The target is a four-helix bundle protein from Negativicutes.

Target sequence: MSRAATSVASNIAEGQSRGSAKDFIRFLYISNGSVAEIQTQLIICVEYGYLMQEDIDVAMDLAIQTAKMLNSLIKTIKIRNGMK

Starting minibinder sequence: MSERERQRAREREKKRLLKLLQEKFQDFQDAMDKADEPGRDQRIGRALLEWAMVLAEDLEVEEAMAQ

Backbone model:
Amino acid sequence: MSRAATSVASNIAEGQSRGSAKDFIRFLYISNGSVAEIQTQLIICVEYGYLMQEDIDVAMDLAIQTAKMLNSLIKTIKIRNGMK
Amino acid sequence: MSERERQRAREREKKRLLKLLQEKFQDFQDAMDKADEPGRDQRIGRALLEWAMVLAEDLEVEEAMAQ
């Protein structure tokens, strides 16, 4: 779980360092994949009894919000660069 | 430091991190709302990076509490 969360940040930082919009978007998509991994890991933790459902509600909302923020930035970059 | 004090410290840290997440989300929204200027996407990216770093800390606290 913490490894996937760290990957979200590191891929955003990597994309920023690349200097092209296409590369930035690519790493933002990779970060989005790490967010999906967090969501899956939270569900598994509840199913295996490591956490209660109410323990993951806030974290799940934050993961969903993170995905929305990533998608918004991707869309903005695509529009500004005349991509699809 | 007693175990009870350690637990209260974790609870305070979790509350601090959630408040910080709200602030970083506001920074992200502010950056998204700014006029179209050179470097805007980089400023939005930096705000998102700061959000993600706080998210990683928050999830680490959650994982420690599950142990």
């Amino acid at each position: 779980m913490s490894r996937a969360a760290t990957s979200v940040a590191s891929n955003i930082a990597e994309g920023q360092s690349r200097g092209s919009a296409k590369d930035f978007i690519r790493f933002l998509y990779i970060s989005n994949g790490s967010v999906a991994e967090i969501q899956t890991q939270l569900i598994i933790c509840v199913e295996y009894g490591y956490l209660m459902q109410e323990d993951i509600d806030v974290a799940m909302d934050l993961a969903i919000q993170t995905a929305k923020m990533l998608n918004s930035l991707i869309k903005t970059i695509k529009i500004r660069n005349g991509m699809k | 430091m007693s175990e009870r004090e350690r637990q209260r410290a974790r609870e305070r840290e979790k509350k601090r991190l959630l408040k910080l997440l709200q602030e970083k989300f506001q920074d992200f929204q502010d950056a998204m709302d700014k006029a179209d200027e050179p470097g805007r996407d980089q400023r939005i990216g930096r705000a998102l990076l700061e959000w993600a770093m706080v998210l990683a800390e928050d999830l680490e606290v959650e994982e420690a509490m599950a142990q």

All structures and mutational effects described here come from computation, and none has been measured in the laboratory.

## Step 1: E62L

Binder E62, late in helix 2, makes only glancing contact with target D55. Replacing it with leucine is predicted to diminish binding sharply. The mutant cannot be placed reliably on the target, so there are no contacts to explain the loss. The starting design remains the incumbent, the best design so far.

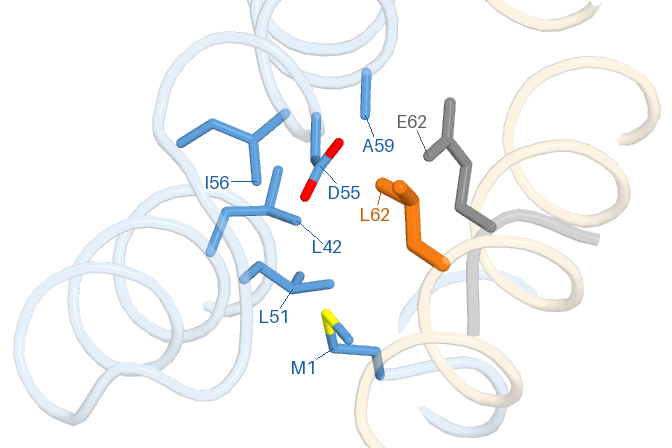
E62L beside target M1, L51, D55 and A59, with the old side chain in gray, the new one in orange and target residues in blue. The close-ups each come from a single predicted structure, whose polar contacts are dashed; the text goes by what most predictions agree on, which may be fewer bonds.

## Step 2: R40A

R40A removes an arginine in binder helix 2 that lies close to another positive charge, target R80. Computed binding goes up, and the mutant becomes the incumbent. A40 only grazes R80, which gains a hydrogen bond to the backbone of binder A35 and loses its salt bridge with binder D36. Binder A52 also loses its packing against target V8. Relief of charge repulsion may contribute, as may a good fit of alanine beside the binder's loop.

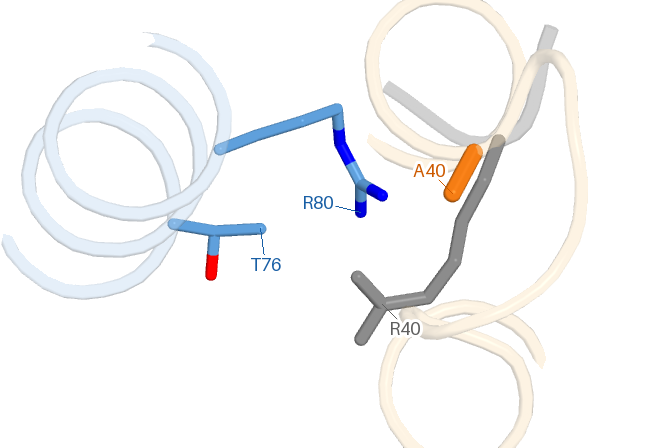
R40A with target T76 and R80.

## Step 3: F25T

In binder helix 1, F25 rests against target Q65 and M69. Its mutation to threonine is computed to be strongly unfavorable and is not kept. No dependable model of the complex results. Threonine is probably too short and polar to cover the surface that the phenyl ring occupies, and its branched side chain is also less suited to a helix.

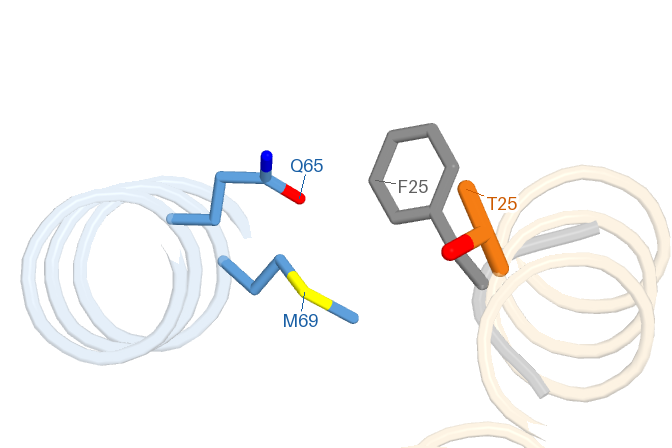
F25T with target Q65 and M69.

## Step 4: F28K

One helical turn along, binder F28 also lies against target M69, and this step makes it a lysine. Computed binding drops steeply, leaving the incumbent in place. The binder's position on the target becomes uncertain. A plausible reason is that methionine packs well against a flat aromatic face, which a flexible, charged side chain cannot supply.

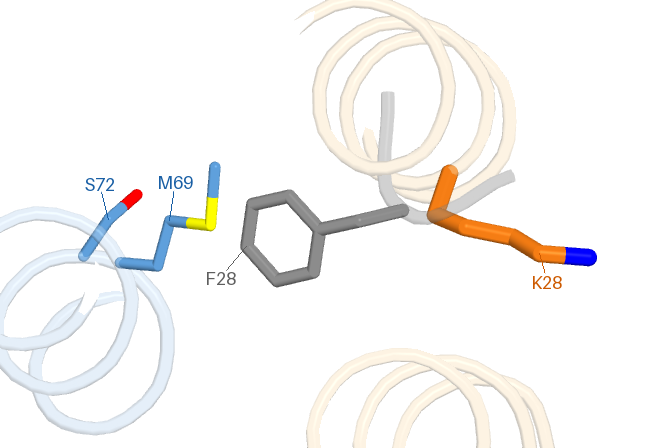
F28K near target M69 and S72.

## Step 5: M32Y

M32Y puts an aromatic ring toward the end of binder helix 1, where the methionine contacts target S72. The mutation is predicted to diminish binding, and methionine stays. Y32 still meets S72, so the contacts do not account for the decline. The rigid ring may simply adapt to this spot less easily than a slender, flexible chain.

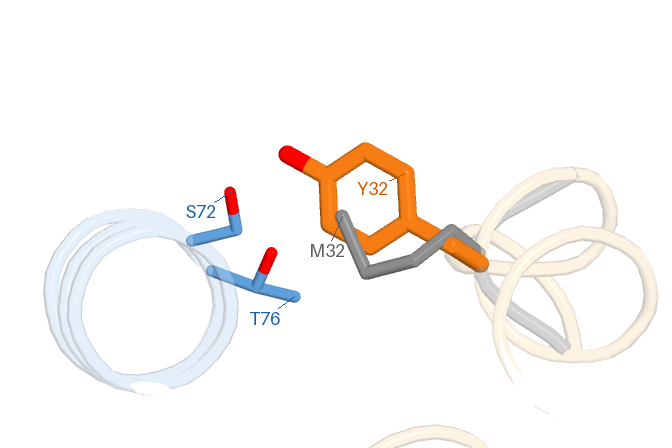
M32Y beside target S72 and T76.

## Step 6: F28S

Binder F28, with its ring on target M69, is now changed to serine. This is computed to be highly unfavorable, and the incumbent stands. The model offers no trustworthy bound arrangement. Since small, neutral serine fails as long, charged lysine does, the likely common cause is removal of the phenyl ring.

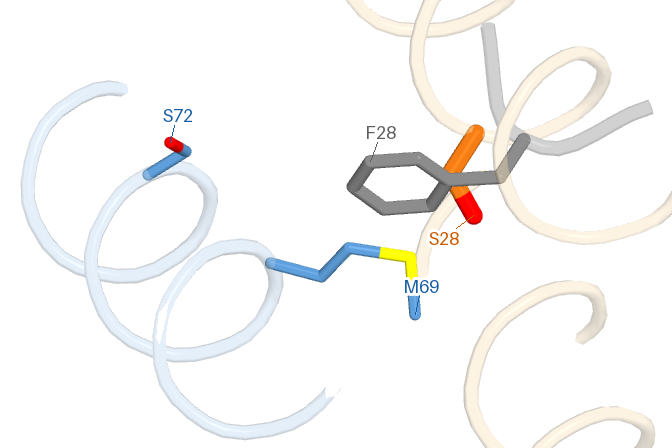
F28S near target M69 and S72.

## Step 7: L21I

L21 of binder helix 1 sits against target L62 and is exchanged for its isomer, isoleucine. Computed binding goes down, so leucine is retained. I21 keeps the contact with target L62. Elsewhere, binder W51 and D58 gain packing against target T66 and L62, respectively, while binder L59 parts from target A59. Moving the branch point nearer the backbone may shift how the helices settle together, even though size and hydrophobicity are conserved.

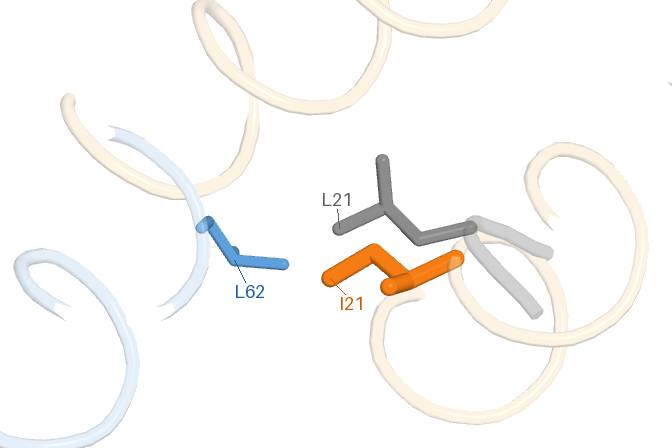
L21I against target L62.

## Step 8: G45N

G45N adds a side chain where binder helix 2 passes target I12, Q16, F24 and L73, touching them only lightly. The mutation is predicted to diminish binding severely and is discarded. No well-defined complex emerges. Glycine probably allows the helix to approach the target closely, leaving too little room for an asparagine and few partners for its polar amide.

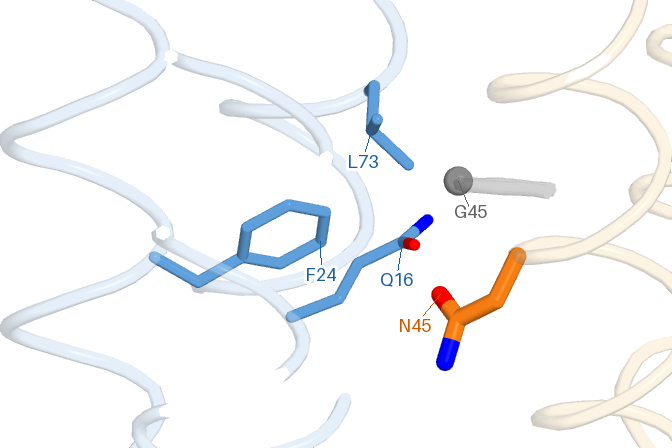
G45N among target Q16, F24 and L73.

## Step 9: W51R

Binder W51, in the middle of helix 2, packs against target L62, Q65 and M69 and forms a hydrogen bond with target T66. With arginine in its place, computed binding falls far below that of the incumbent, which is kept. The mutant has no reliable docked position. Arginine can donate hydrogen bonds, but it presumably cannot replace the broad indole surface, and it brings a charge into a largely nonpolar patch.

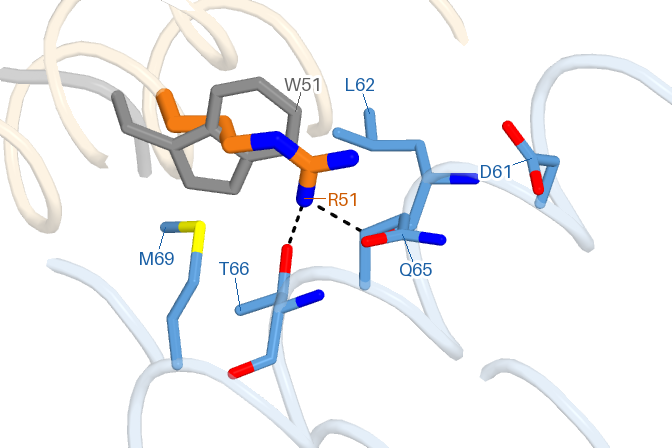
W51R with target D61, L62, Q65, T66 and M69.

## Step 10: A40Q

The alanine introduced at binder position 40, which just brushes target R80, is mutated to glutamine. The change is computed to be very unfavorable, and A40 is carried forward. The complex is too uncertain for new contacts to be assigned. Glutamine is neutral, so removing a positive charge is evidently not sufficient here. Alanine's compactness may matter, although size alone cannot explain why the arginine version yields a defined interface and this one does not.

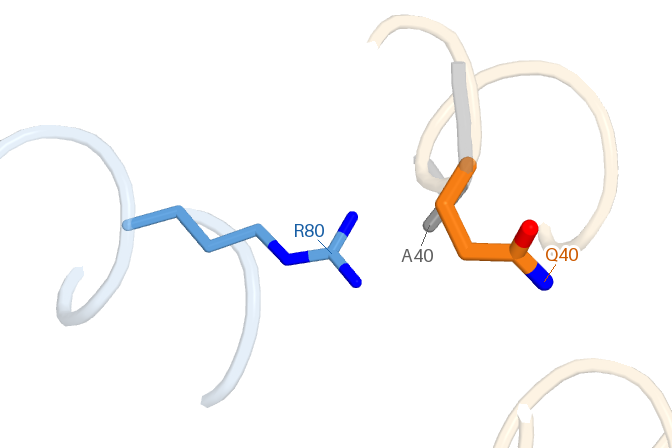
A40Q beside target R80.

## Step 11: D41F

Early in binder helix 2, D41 lies against target I77 and R80 and forms a salt bridge with the arginine. Phenylalanine at this position is predicted to diminish binding greatly, and the incumbent is unchanged. F41 still packs against both residues, but the salt bridge is gone. This suggests that the aspartate's value lies mainly in its charge, for which extra hydrophobic bulk is no substitute.

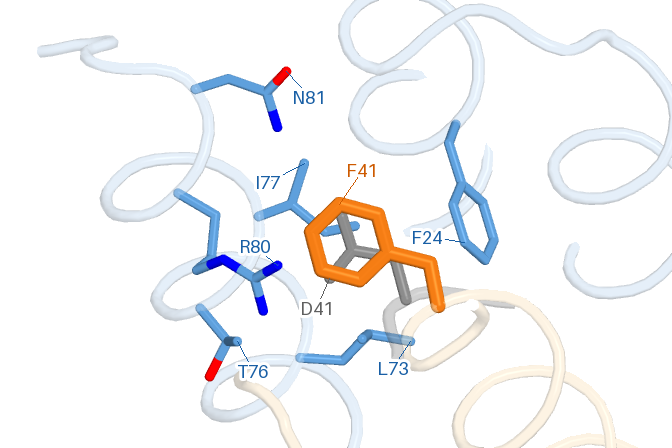
D41F amid target residues including L73, I77, R80 and N81.

## Step 12: E62L

E62L is now made in the design carrying R40A, where binder E62 lightly touches target D55, V58 and A59. The mutation is predicted to boost binding, and this variant becomes the incumbent. The new leucine packs against target M1, L51 and D55. Hydrogen bonds form between the binder's E37 backbone and target R80 and between binder E63 and target S2, while binder L59 loses its packing with target A59.

Leucine plausibly helps by reaching nonpolar neighbors and removing a negative charge near target D55. Yet the same mutation is strongly unfavorable in the step 1 prediction, so any such benefit depends on the background. The contacts do not show how distant position 40 could reverse the result.

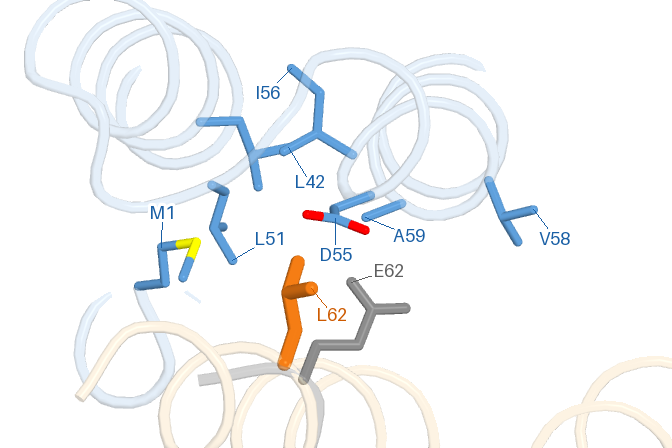
E62L with target residues including M1, L51, D55, V58 and A59.

## Step 13: K15A

K15A shortens a lysine in binder helix 1 that has no consistent contact with the target. Computed binding is essentially unchanged, and the mutation is not adopted. A15 likewise lacks a steady partner. Binder L18, D41 and M65 gain packing with target V58, R80 and D55, respectively, and the backbone hydrogen bond from binder E37 to target R80 disappears. Position 15 seems to lie too far from the interface for this exchange to matter.

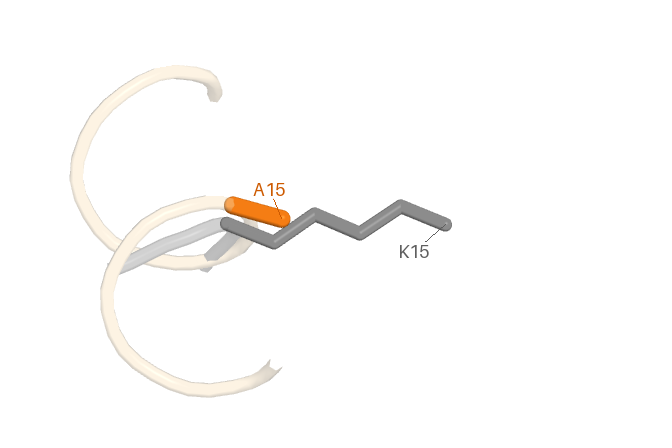
K15A on the binder, with no target residue near enough to be drawn.

## Step 14: W51H

Histidine replaces binder W51, the residue that spans target L62, Q65 and M69 and hydrogen-bonds to target T66. Computed binding goes down by a wide margin, so tryptophan stays. H51 nevertheless touches all of these residues and hydrogen-bonds to both Q65 and T66. Binder L18, F28 and M32 gain contacts with target V58, S72 and T76, respectively. Meanwhile binder D41 and L49 lose their packing with target I77 and I12, and binder E37 loses its backbone bond to target R80. The smaller, more polar ring probably buries less nonpolar surface, a loss that added hydrogen bonding does not repay.

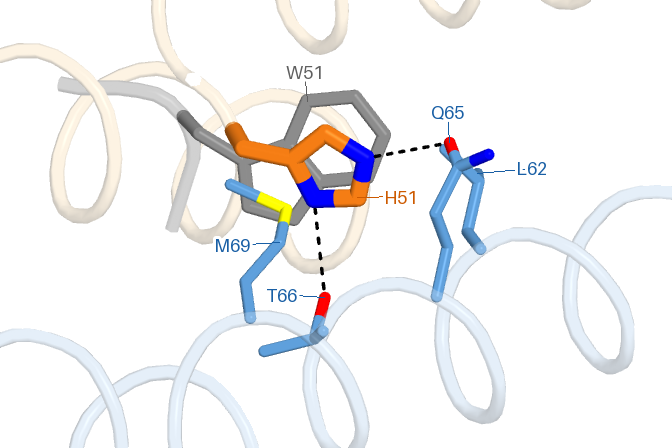
W51H with target L62, Q65, T66 and M69.

## Step 15: F28M

F28M swaps the binder's ring on target M69 for a flexible side chain that is still hydrophobic. A large loss of binding is predicted, and the incumbent holds. As with lysine and serine, the binder finds no convincing placement. Together these variants suggest that hydrophobicity is not enough and that position 28 depends on the flat, rigid shape of phenylalanine.

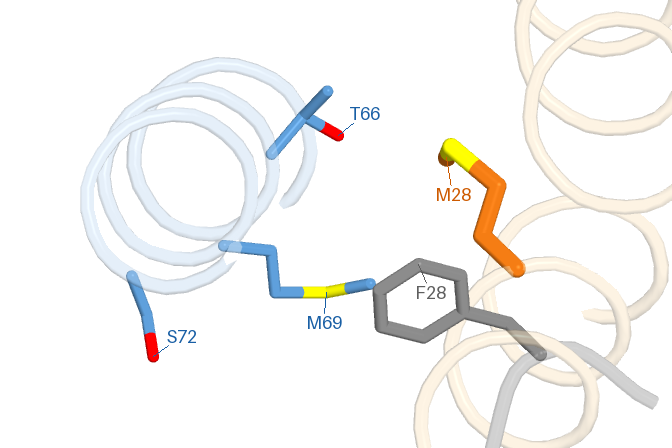
F28M near target T66, M69 and S72.

## Step 16: D58Y

Binder D58, in helix 2, is in marginal contact with target L62. Mutation to tyrosine is computed to be favorable and joins R40A and E62L in the incumbent. Y58 packs against target A59 and L62. Binder K14 gains a salt bridge with target D55, binder D41 gains packing with target R80, and binder L55 trades target T66 for A5. Binder L62 no longer packs against target M1, and binder E37 loses its backbone bond to target R80. The ring likely covers a nonpolar patch that a short, charged aspartate serves poorly, though the accompanying shifts may contribute.

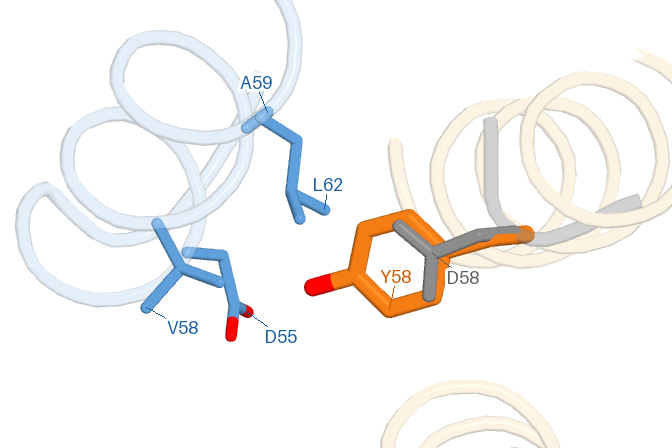
D58Y beside target D55, V58, A59 and L62.

## Step 17: L59V

L59V trims a leucine in binder helix 2 that contacts target M1, S2 and I38. Predicted binding stays about level, and the incumbent keeps leucine. V59 retains M1 and S2 and meets target A5 in place of I38. Binder L55 moves from target A5 back to T66, binder L18 gains target V58, and binder E63 gains a hydrogen bond to target S2. Binder A52 loses target V8, and binder A56 loses its backbone bond to target S2. These gains and losses appear to cancel.

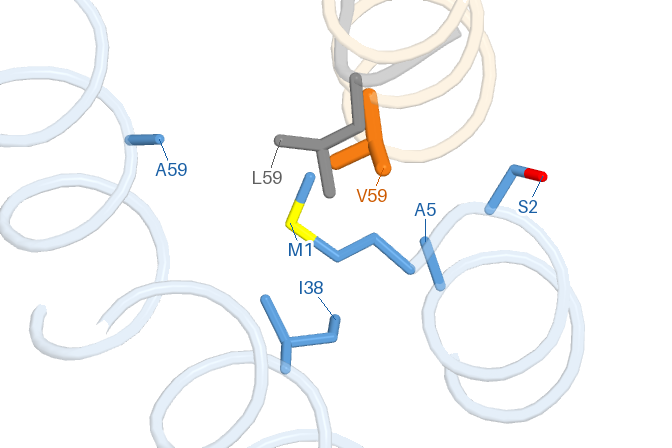
L59V with target M1, S2, A5, I38 and A59.

## Final design and what the predictions favor

The highest-ranked design of the series carries R40A, D58Y and E62L. Its computed binding is far better than that of the start, and its interface is predicted with confidence.

Final sequence: MSERERQRAREREKKRLLKLLQEKFQDFQDAMDKADEPGADQRIGRALLEWAMVLAEYLEVLEAMAQ

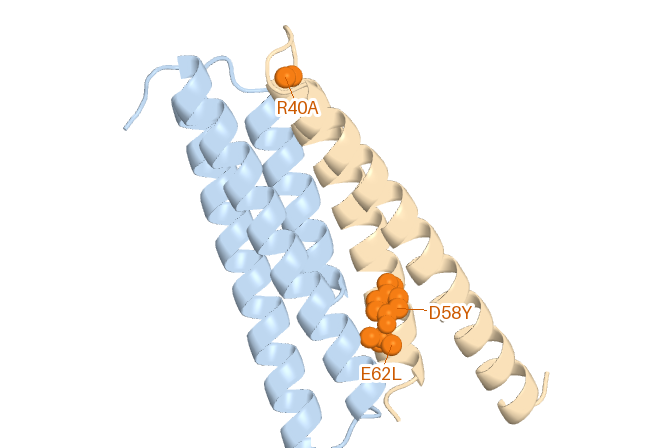
The whole final complex, with the target in pale blue, the binder in pale orange and the side chains changed by R40A, D58Y and E62L as orange spheres.

The predictions favor an aromatic core of binder F25, F28 and W51 gathered around target M69, with W51 also hydrogen-bonding to target T66. Every replacement tried at these positions, including methionine at 28 and histidine at 51, greatly lowers computed binding. Next to this core, target A59 and L62 are better served by tyrosine than by aspartate at binder position 58. Leucine is preferred to isoleucine at binder position 21, and methionine to tyrosine at 32. Binder I44, L48, L49, A52 and L55 extend the nonpolar face, although no step tests them.

Near target R80, the predictions favor a negative charge at binder position 41 and alanine at 40, with glycine at the close approach of position 45. At the other end of helix 2, binder position 59 accepts leucine or valine, while leucine at 62 is favorable only in the background carrying R40A. The changes to avoid are those that remove or shrink the core rings, crowd position 45, put arginine or glutamine at 40, or trade the salt bridge to target R80 for hydrophobic bulk.